The target is the ATP synthase F1 complex delta/epsilon subunit N-terminal domain-containing protein from Katanobacteria.

Target sequence: MLNTIPKDIKLFLNMQSQDRVFHKGGVETVTGLNDKGEFDILPQHANFISLVRNYIIIDKGLKTEKKFAIAKGILRTTKNRVDIFLD

Starting antibody Fv, with heavy (HC) and light (LC) chains each numbered sequentially: VH: QVQLVQSGAEVKKPGASVKVSCKASGYTFKDYLIHWVRQAPGQGLEWMGYILPAVGFTKYHQNFKDRVTMTRDTSISTAYMELSRLRSDDTAVYYCAREEEDSDFPDAFAYWGQGTTVTVSS VL: DIVMSQSPSSLSASVGDRVTITCKSSQSLSAPGPPSSFLAWYQQKPGKSPKLLIYWDYTRQSGVPDRFSGSGSGTDFTLTISSLQPEDFATYYCQQQYFGITFGQGTKLEIK

A model of the two together, with the target as the first chain:
């Protein structure tokens, strides 16, 4: 039985639309695009909310990289959790 | 330390509207979802929807989408749920709830308001 | 909606008993890796707000006594109270948060 938090997980990504789940699980990084450009979310404690458009990349530059084409959505981070609410 | 304090009980007639408030304290209000859940007398819990206060984004359960409006006022850390065209079967306790603040992982509702009883009677 | 079905709807038990409550979902609540299941348990006493006991199937919320435990996977989940105490007589709900939010119909635990 684990204590309260698994020690080896970096970020948890929950990405879904009204209709389906796109990703639900641990990731190393999340990369999004807003009006100021591309940005990366790393494990950290900063709270951050942004519009996102065109794409989301998980694990950019790693062997586990995945890219999702999107129209638009809202990205929100809390601690090591990233929620992406897609249109 | 996280606290959600709801407005007082309401008695309404069928066809009216009710607006329940949920004042938050002890955390950064705009950053966390506020959910609304109701419970009819002797019944289970029914999720109604949520709001993300920073941007006003909402998601409503299909059963309520035509009659519910969730809003907020970030300047006073308060969320609102308004249910219109009330029916007798809307008689319930209405709760606001917040997701867990300190978890690195998705979680359930760690923080609940005290509930607001809404009675709809002819 | 993902439908959550609890069993039994009510039961009577004595202080010191071991109690098991089950919950079935209409589809899998699992995702790859830890945590693997998106299932929570709540306790509710009359006139009170629900209290979170267990999330992610088996993780106890802070301040919850260790006599409460969760287990299961996929679609079948259990809440166990290893030695029932007087304060444990309440109604218990399961809840999924894999996609949307739905609750089980509740299990009322009464003193025998």
């Amino acid at each position: 039985m684990l204590n309260t938090i698994p020690k080896d997980i970096k970020l948890f990504l929950n990405m879904q639309s009204q209709d389906r789940v796109f990703h639900k699980g641990g990731v190393e990084t999340v990369t999004g695009l807003n009006d100021k450009g591309e940005f990366d979310i790393l494990p950290q404690h900063a709270n951050f909310i942004s519009l996102v458009r065109n794409y989301i990349i998980i694990d950019k530059g790693l062997k586990t990289e995945k890219k999702f084409a999107i129209a638009k959505g809202i990205l929100r981070t809390t601690k090591n959790r990233v929620d992406i609410f897609l249109d | 330390q996280v606290q959600l304090v709801q407005s007082g009980a309401e008695v309404k007639k069928p066809g009216a509207s009710v607006k329940v408030s949920c004042k938050a304290s002890g955390y950064t209000f705009k950053d966390y979802l506020i959910h609304w859940v109701r419970q009819a007398p002797g019944q289970g819990l029914e999720w109604m929807g949520y709001i993300l206060p920073a941007v006003g984004f909402t998601k409503y359960h299909q059963n309520f989408k035509d009659r519910v409006t969730m809003t907020r006022d970030t300047s006073i850390s308060t969320a609102y749920m308004e249910l219109s065209r009330l029916r007798s079967d809307d008689t319930a306790v209405y709760y606001c709830a917040r997701e867990e603040e300190d978890s690195d992982f998705p979680d359930a509702f760690a923080y609940w308001g005290q509930g607001t009883t809404v009675t709809v009677s002819s | 909606d993902i439908v959550m079905s609890q069993s039994p709807s009510s039961l009577s038990a004595s202080v010191g008993d071991r109690v098991t409550i089950t919950c079935k979902s209409s589809q899998s609540l699992s995702a790859p890796g830890p945590p693997s299941s998106f299932l929570a348990w709540y306790q509710q006493k009359p006139g009170k707000s629900p209290k979170l006991l267990i999330y992610w199937d088996y993780t106890r919320q802070s301040g919850v006594p260790d006599r409460f435990s969760g287990s299961g996977s996929g679609t079948d989940f259990t809440l166990t109270i290893s030695s029932l105490q007087p304060e444990d007589f309440a109604t218990y709900y399961c809840q999924q948060q894999y996609f949307g939010i739905t609750f089980g119909q509740g299990t009322k635990l009464e003193i025998k």

Every structure and binding outcome here is a computational prediction, not a measurement.

## Round 1: HC Asp104Gly

HC Asp104, in CDR-H3, only grazes target Phe12, Lys79, Asn80 and Arg81. Replacing it with glycine brings no predicted change in affinity. Glycine still brushes Phe12 and Arg81, while target Lys24 trades packing with LC Ala31 for a backbone hydrogen bond with LC Gln97. The aspartate seems to contribute little, and the starting design remains the reference.

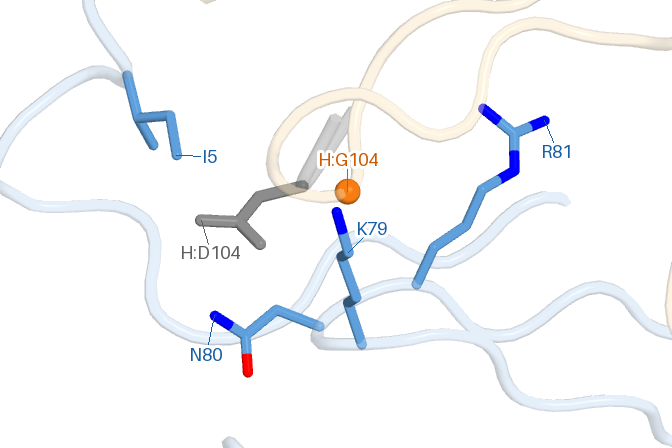
HC Asp104Gly, with the old side chain in gray, the new residue in orange, and target Ile5, Lys79, Asn80 and Arg81 in blue. These views use one predicted model apiece and draw its polar contacts as dashes; some don't hold up in repeat predictions, and the text doesn't count them.

## Round 2: HC Ser103Tyr

HC Ser103, also in CDR-H3, makes marginal contact with target Lys79. With tyrosine here, predicted binding holds steady. The ring rests on target Ile5, LC Pro34 meets target Pro6, and target Lys24 switches partners as in round 1. Extra packing near the target's N-terminus apparently adds little, and the mutation is not kept.

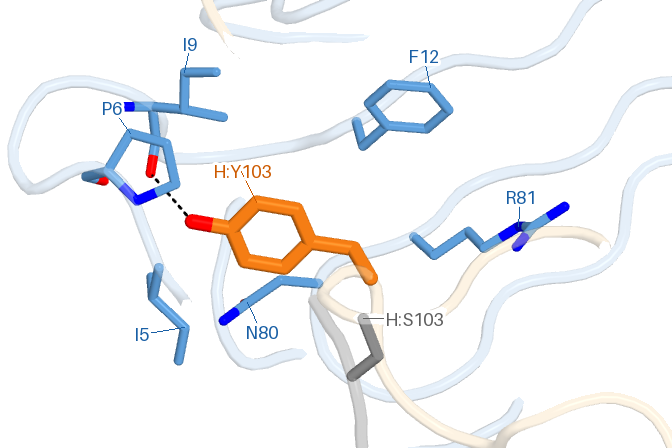
HC Ser103Tyr beside target Ile5, Pro6, Ile9 and Phe12.

## Round 3: HC Lys59Trp

HC Lys59, in CDR-H2, lies against Gln18 in a target loop. In a word, the prediction for Lys59Trp is better. Tryptophan keeps that contact, and neighboring HC Thr58 gains a backbone hydrogen bond to Gln18. The broad indole may seat the glutamine better than a flexible lysine does. This variant becomes the reference.

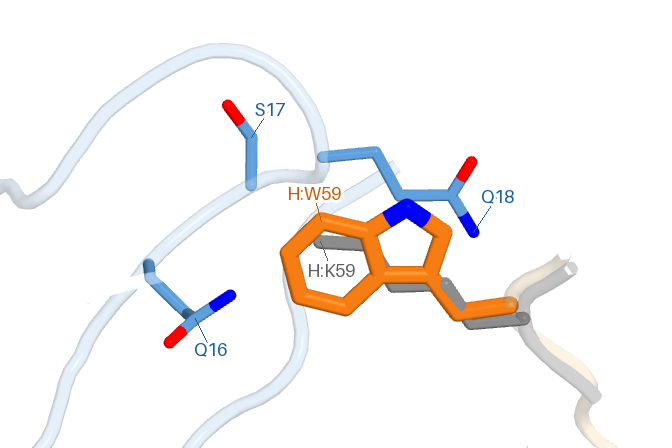
HC Lys59Trp with target Gln16, Ser17 and Gln18.

## Round 4: HC Asp104Glu

In the new reference, HC Asp104 touches target Ile5 and Asn80, hydrogen bonding to the latter. According to the structural model, Asp104Glu leaves binding unaffected. The longer acid gives up those interactions and only skims target Asn80 and Arg81. As with glycine, this suggests a tolerant position. The reference keeps aspartate.

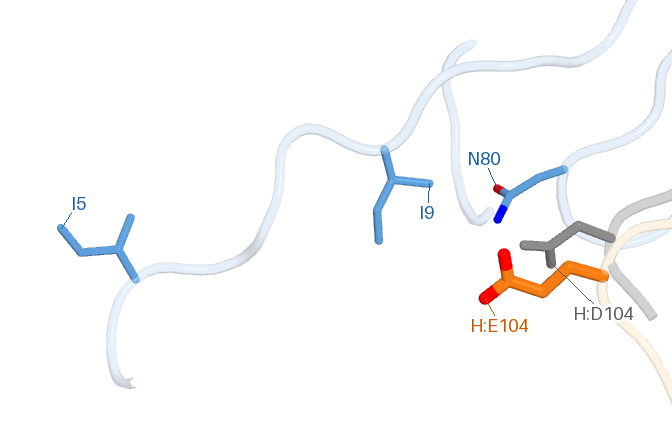
HC Asp104Glu near target Ile5, Ile9 and Asn80.

## Round 5: HC Phe105Ser

HC Phe105, in CDR-H3, packs against target Ile5 and Phe12. Phe105Ser retains the predicted affinity of the reference. Serine has no lasting target contact, and target Lys24 loses LC Ala31 but forms a salt bridge with HC Asp107. That charge pair may offset the lost hydrophobic packing. The mutation is not carried forward.

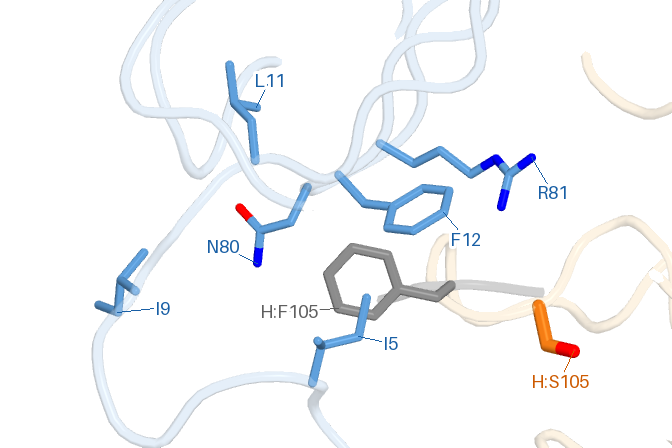
HC Phe105Ser with target Ile5, Ile9, Leu11 and Phe12.

## Round 6: LC Tyr58Ser

LC Tyr58, in CDR-L2, makes no consistent contact with the target. By the model's reckoning, the serine variant binds as well as the reference. Serine makes no contact either, so the position probably lies outside the working interface. The reference is unchanged.

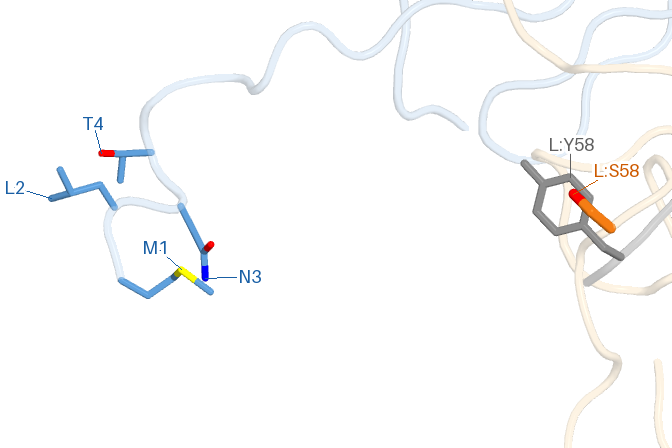
LC Tyr58Ser and target Met1, Leu2, Asn3 and Thr4.

## Round 7: LC Phe99Asp

LC Phe99, in CDR-L3, nestles against target Gln16, Gln18, Asp19, Arg20 and Val21. Phe99Asp shows a large loss in computed affinity. The pose shifts, and the aspartate forms a salt bridge with target Lys24 instead. HC Trp59 picks up target Ser17 and Phe85, but HC Thr58 loses its bond to Gln18. The ring likely anchors the pose in a way a small charged group cannot, and phenylalanine stays.

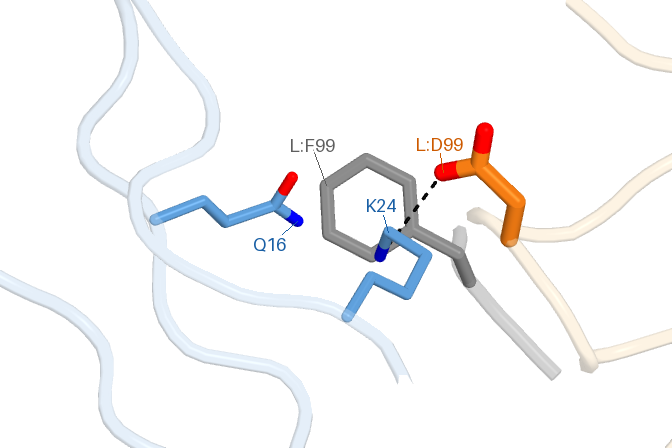
LC Phe99Asp with target Gln16 and Lys24, the old binder laid onto the new pose.

## Round 8: HC Asp102Glu

HC Asp102, in CDR-H3, has no stable target partner in the reference. On lengthening it to glutamate, modelled binding holds steady. The new side chain just reaches target Lys79, apparently too loosely for the opposite charges to help. The mutation is set aside.

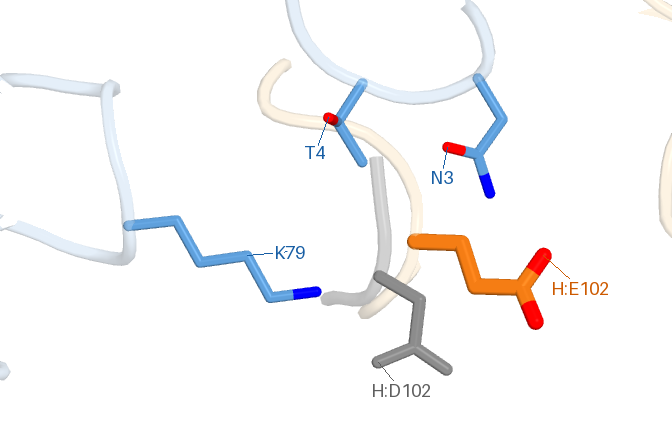
HC Asp102Glu near target Asn3, Thr4 and Lys79.

## Round 9: LC Phe38Val

LC Phe38, in CDR-L1, rests on the target strand residues Phe12 and Lys24. The predicted verdict on Phe38Val is worse. Valine holds neither contact, although LC Trp56 now meets Phe12. A short branched side chain probably cannot cover both the target's ring and the lysine's aliphatic stem. The reference keeps phenylalanine.

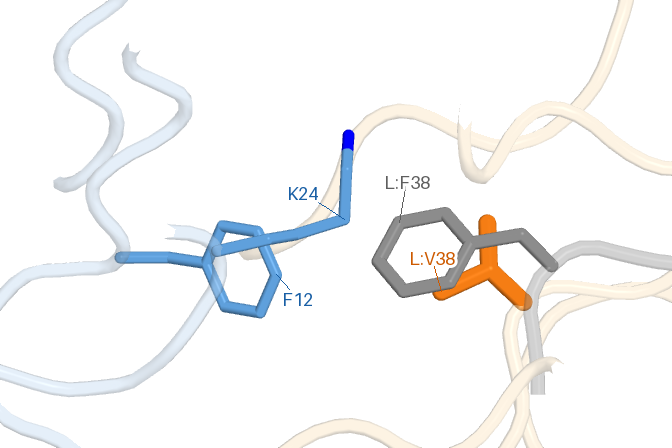
LC Phe38Val with target Phe12 and Lys24.

## Round 10: LC Ser37Gln

LC Ser37, next door in CDR-L1, does not engage the target steadily. In the model, Ser37Gln leaves binding unaffected. Glutamine finds no partner despite its longer reach, which likely explains the result. Serine stays.

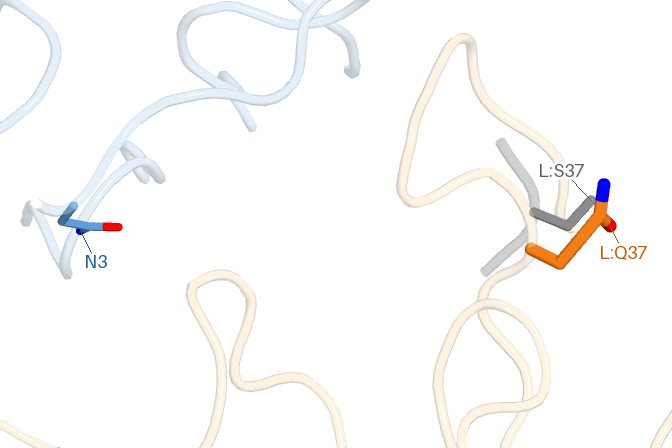
LC Ser37Gln near target Asn3.

## Round 11: HC Asp31Leu

HC Asp31, in CDR-H1, makes a backbone hydrogen bond to target Arg76. With Asp31Leu, predicted affinity improves over the reference. Leucine preserves the bond and adds packing against target Ile49, while HC Leu33 and Leu52 gain contact with target Phe85. A nonpolar side chain plausibly suits this hydrophobic strand surface better than a carboxylate. HC Asp31Leu/Lys59Trp becomes the reference.

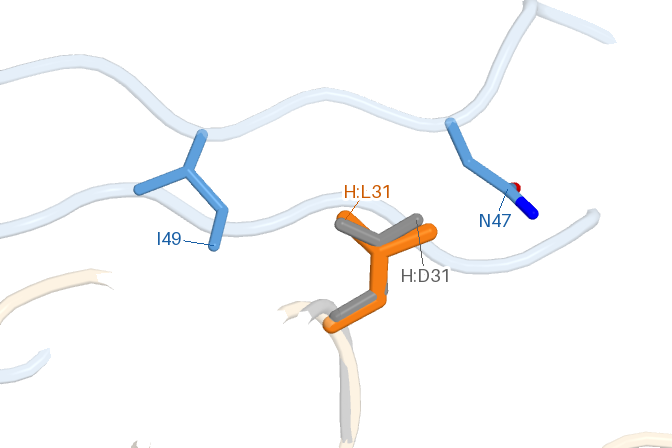
HC Asp31Leu with target Asn47 and Ile49.

## Round 12: HC Trp59Lys

HC Trp59 lies against target Gln18, and this mutation restores the starting lysine. By the model's reckoning, the variant is a weaker binder than the reference. Lysine still touches Gln18, and LC Tyr98 gains a backbone hydrogen bond to target Gln16, so the contacts alone do not explain the loss. The result agrees with round 3, and tryptophan stays.

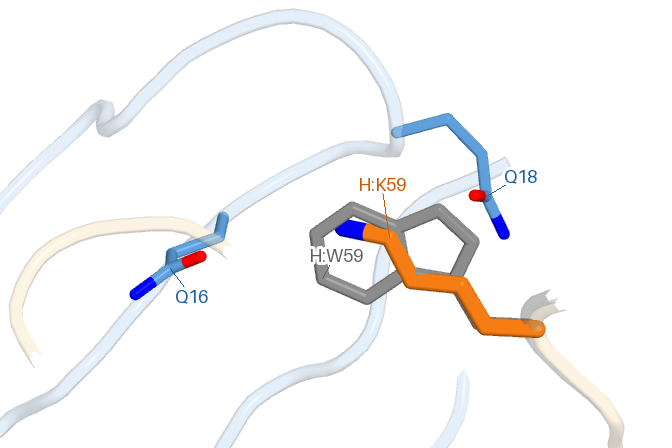
HC Trp59Lys beside target Gln16 and Gln18.

## Round 13: LC Phe99Asn

LC Phe99 still covers target Gln16 and the stretch from Gln18 to Val21. Phe99Asn gives a loss in predicted affinity. Asparagine hydrogen bonds to Gln16 and keeps Val21, but releases the residues between them. New packing of HC Trp59 on target Gln16 and HC Pro106 on target Phe12 does not compensate. As with aspartate, a polar interaction seems a poor substitute for the ring's broad coverage. The reference stands.

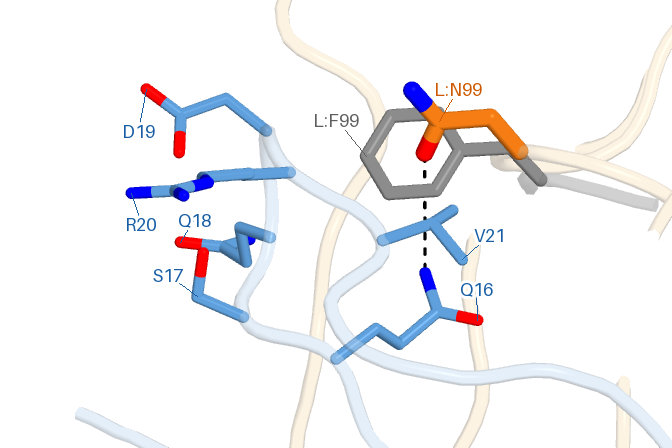
LC Phe99Asn with target Gln16 through Val21.

## Round 14: HC Phe29Asp

HC Phe29, in CDR-H1, has no persistent target contact. In a word, Phe29Asp is predicted to be better. Aspartate only brushes target Asn47, while HC Val55 gains packing on target Ile49 and HC Leu33 loses target Phe85. Direct contacts do not explain the gain, which may come from a resettling of the HC loops. The mutation joins the reference.

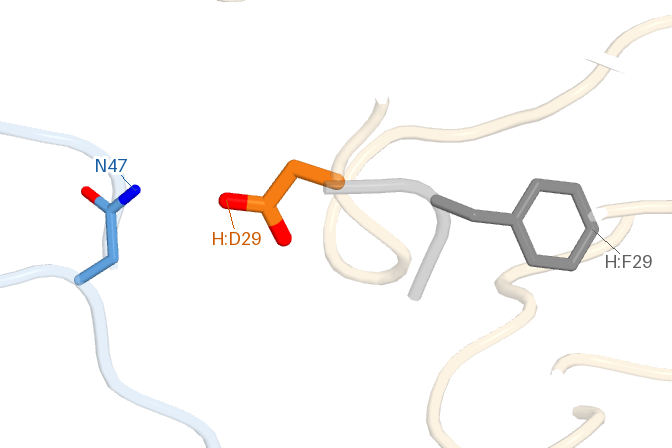
HC Phe29Asp near target Asn47, the old binder laid onto the new pose.

## Round 15: LC Ser36Gly

LC Ser36, in CDR-L1, has no regular partner on the target. According to the model, Ser36Gly leaves binding about the same. Glycine also has no partner, but LC Pro34 leaves target Pro6 and replaces LC Pro35 on target Phe12, and HC Phe105 loses target Ile5. This region seems to allow alternative arrangements. The mutation is not kept.

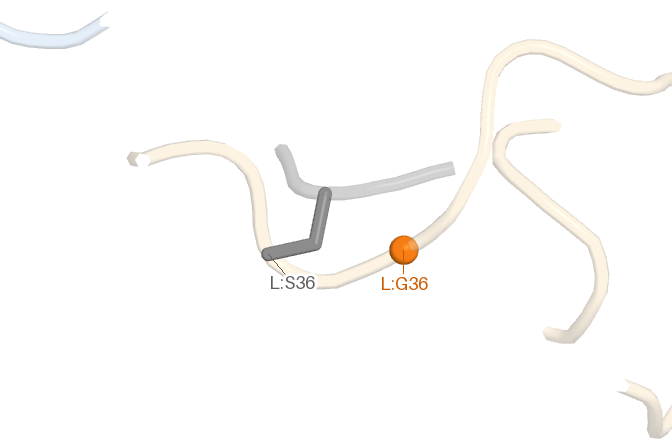
LC Ser36Gly, the old binder laid onto the new pose, with no target residue close enough to draw.

## What the target wants

The best design is HC Phe29Asp/Asp31Leu/Lys59Trp. It is predicted to bind far better than the start, and its interface is modelled with confidence.

Final sequence: VH: QVQLVQSGAEVKKPGASVKVSCKASGYTDKLYLIHWVRQAPGQGLEWMGYILPAVGFTWYHQNFKDRVTMTRDTSISTAYMELSRLRSDDTAVYYCAREEEDSDFPDAFAYWGQGTTVTVSS VL: DIVMSQSPSSLSASVGDRVTITCKSSQSLSAPGPPSSFLAWYQQKPGKSPKLLIYWDYTRQSGVPDRFSGSGSGTDFTLTISSLQPEDFATYYCQQQYFGITFGQGTKLEIK

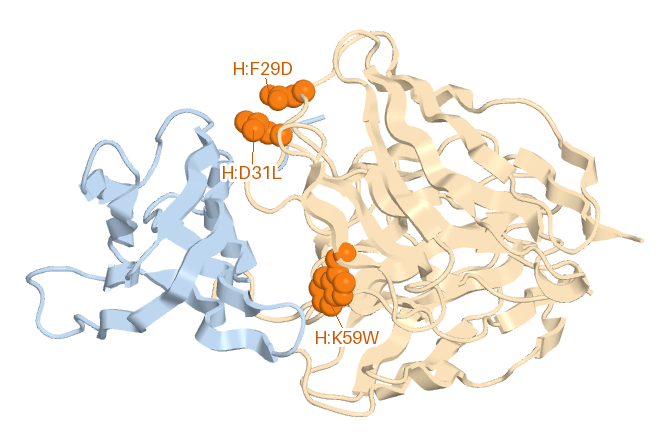
The final complex, with the target in pale blue, the binder in pale orange and the mutated side chains as orange spheres.

The predictions favor aromatic side chains at LC 99, over the target segment from Gln16 to Val21, at LC 38, across target Phe12 and Lys24, and at HC 59, against target Gln18. They prefer leucine to aspartate at HC 31, facing target Ile49. They also prefer aspartate to phenylalanine at HC 29, though the reason is unclear.

In the final model, HC Tyr50, Leu52, Val55 and Phe57 cover the hydrophobic patch of target Ile49, Ile74 and Phe85. HC Glu99 and Asp107 form salt bridges with target Arg76 and Arg81, respectively. These binder positions are not varied, so the case for keeping them rests on contacts alone.

The predictions argue against small polar residues at LC 99, shrinking LC 38 to valine and returning lysine to HC 59. The substitutions tried at HC 102 to 105 and LC 36, 37 and 58 are individually neutral in the model. Overall, predicted binding favors broad nonpolar packing at the sensitive positions, and at LC 99 neither a salt bridge nor a hydrogen bond makes up for losing it.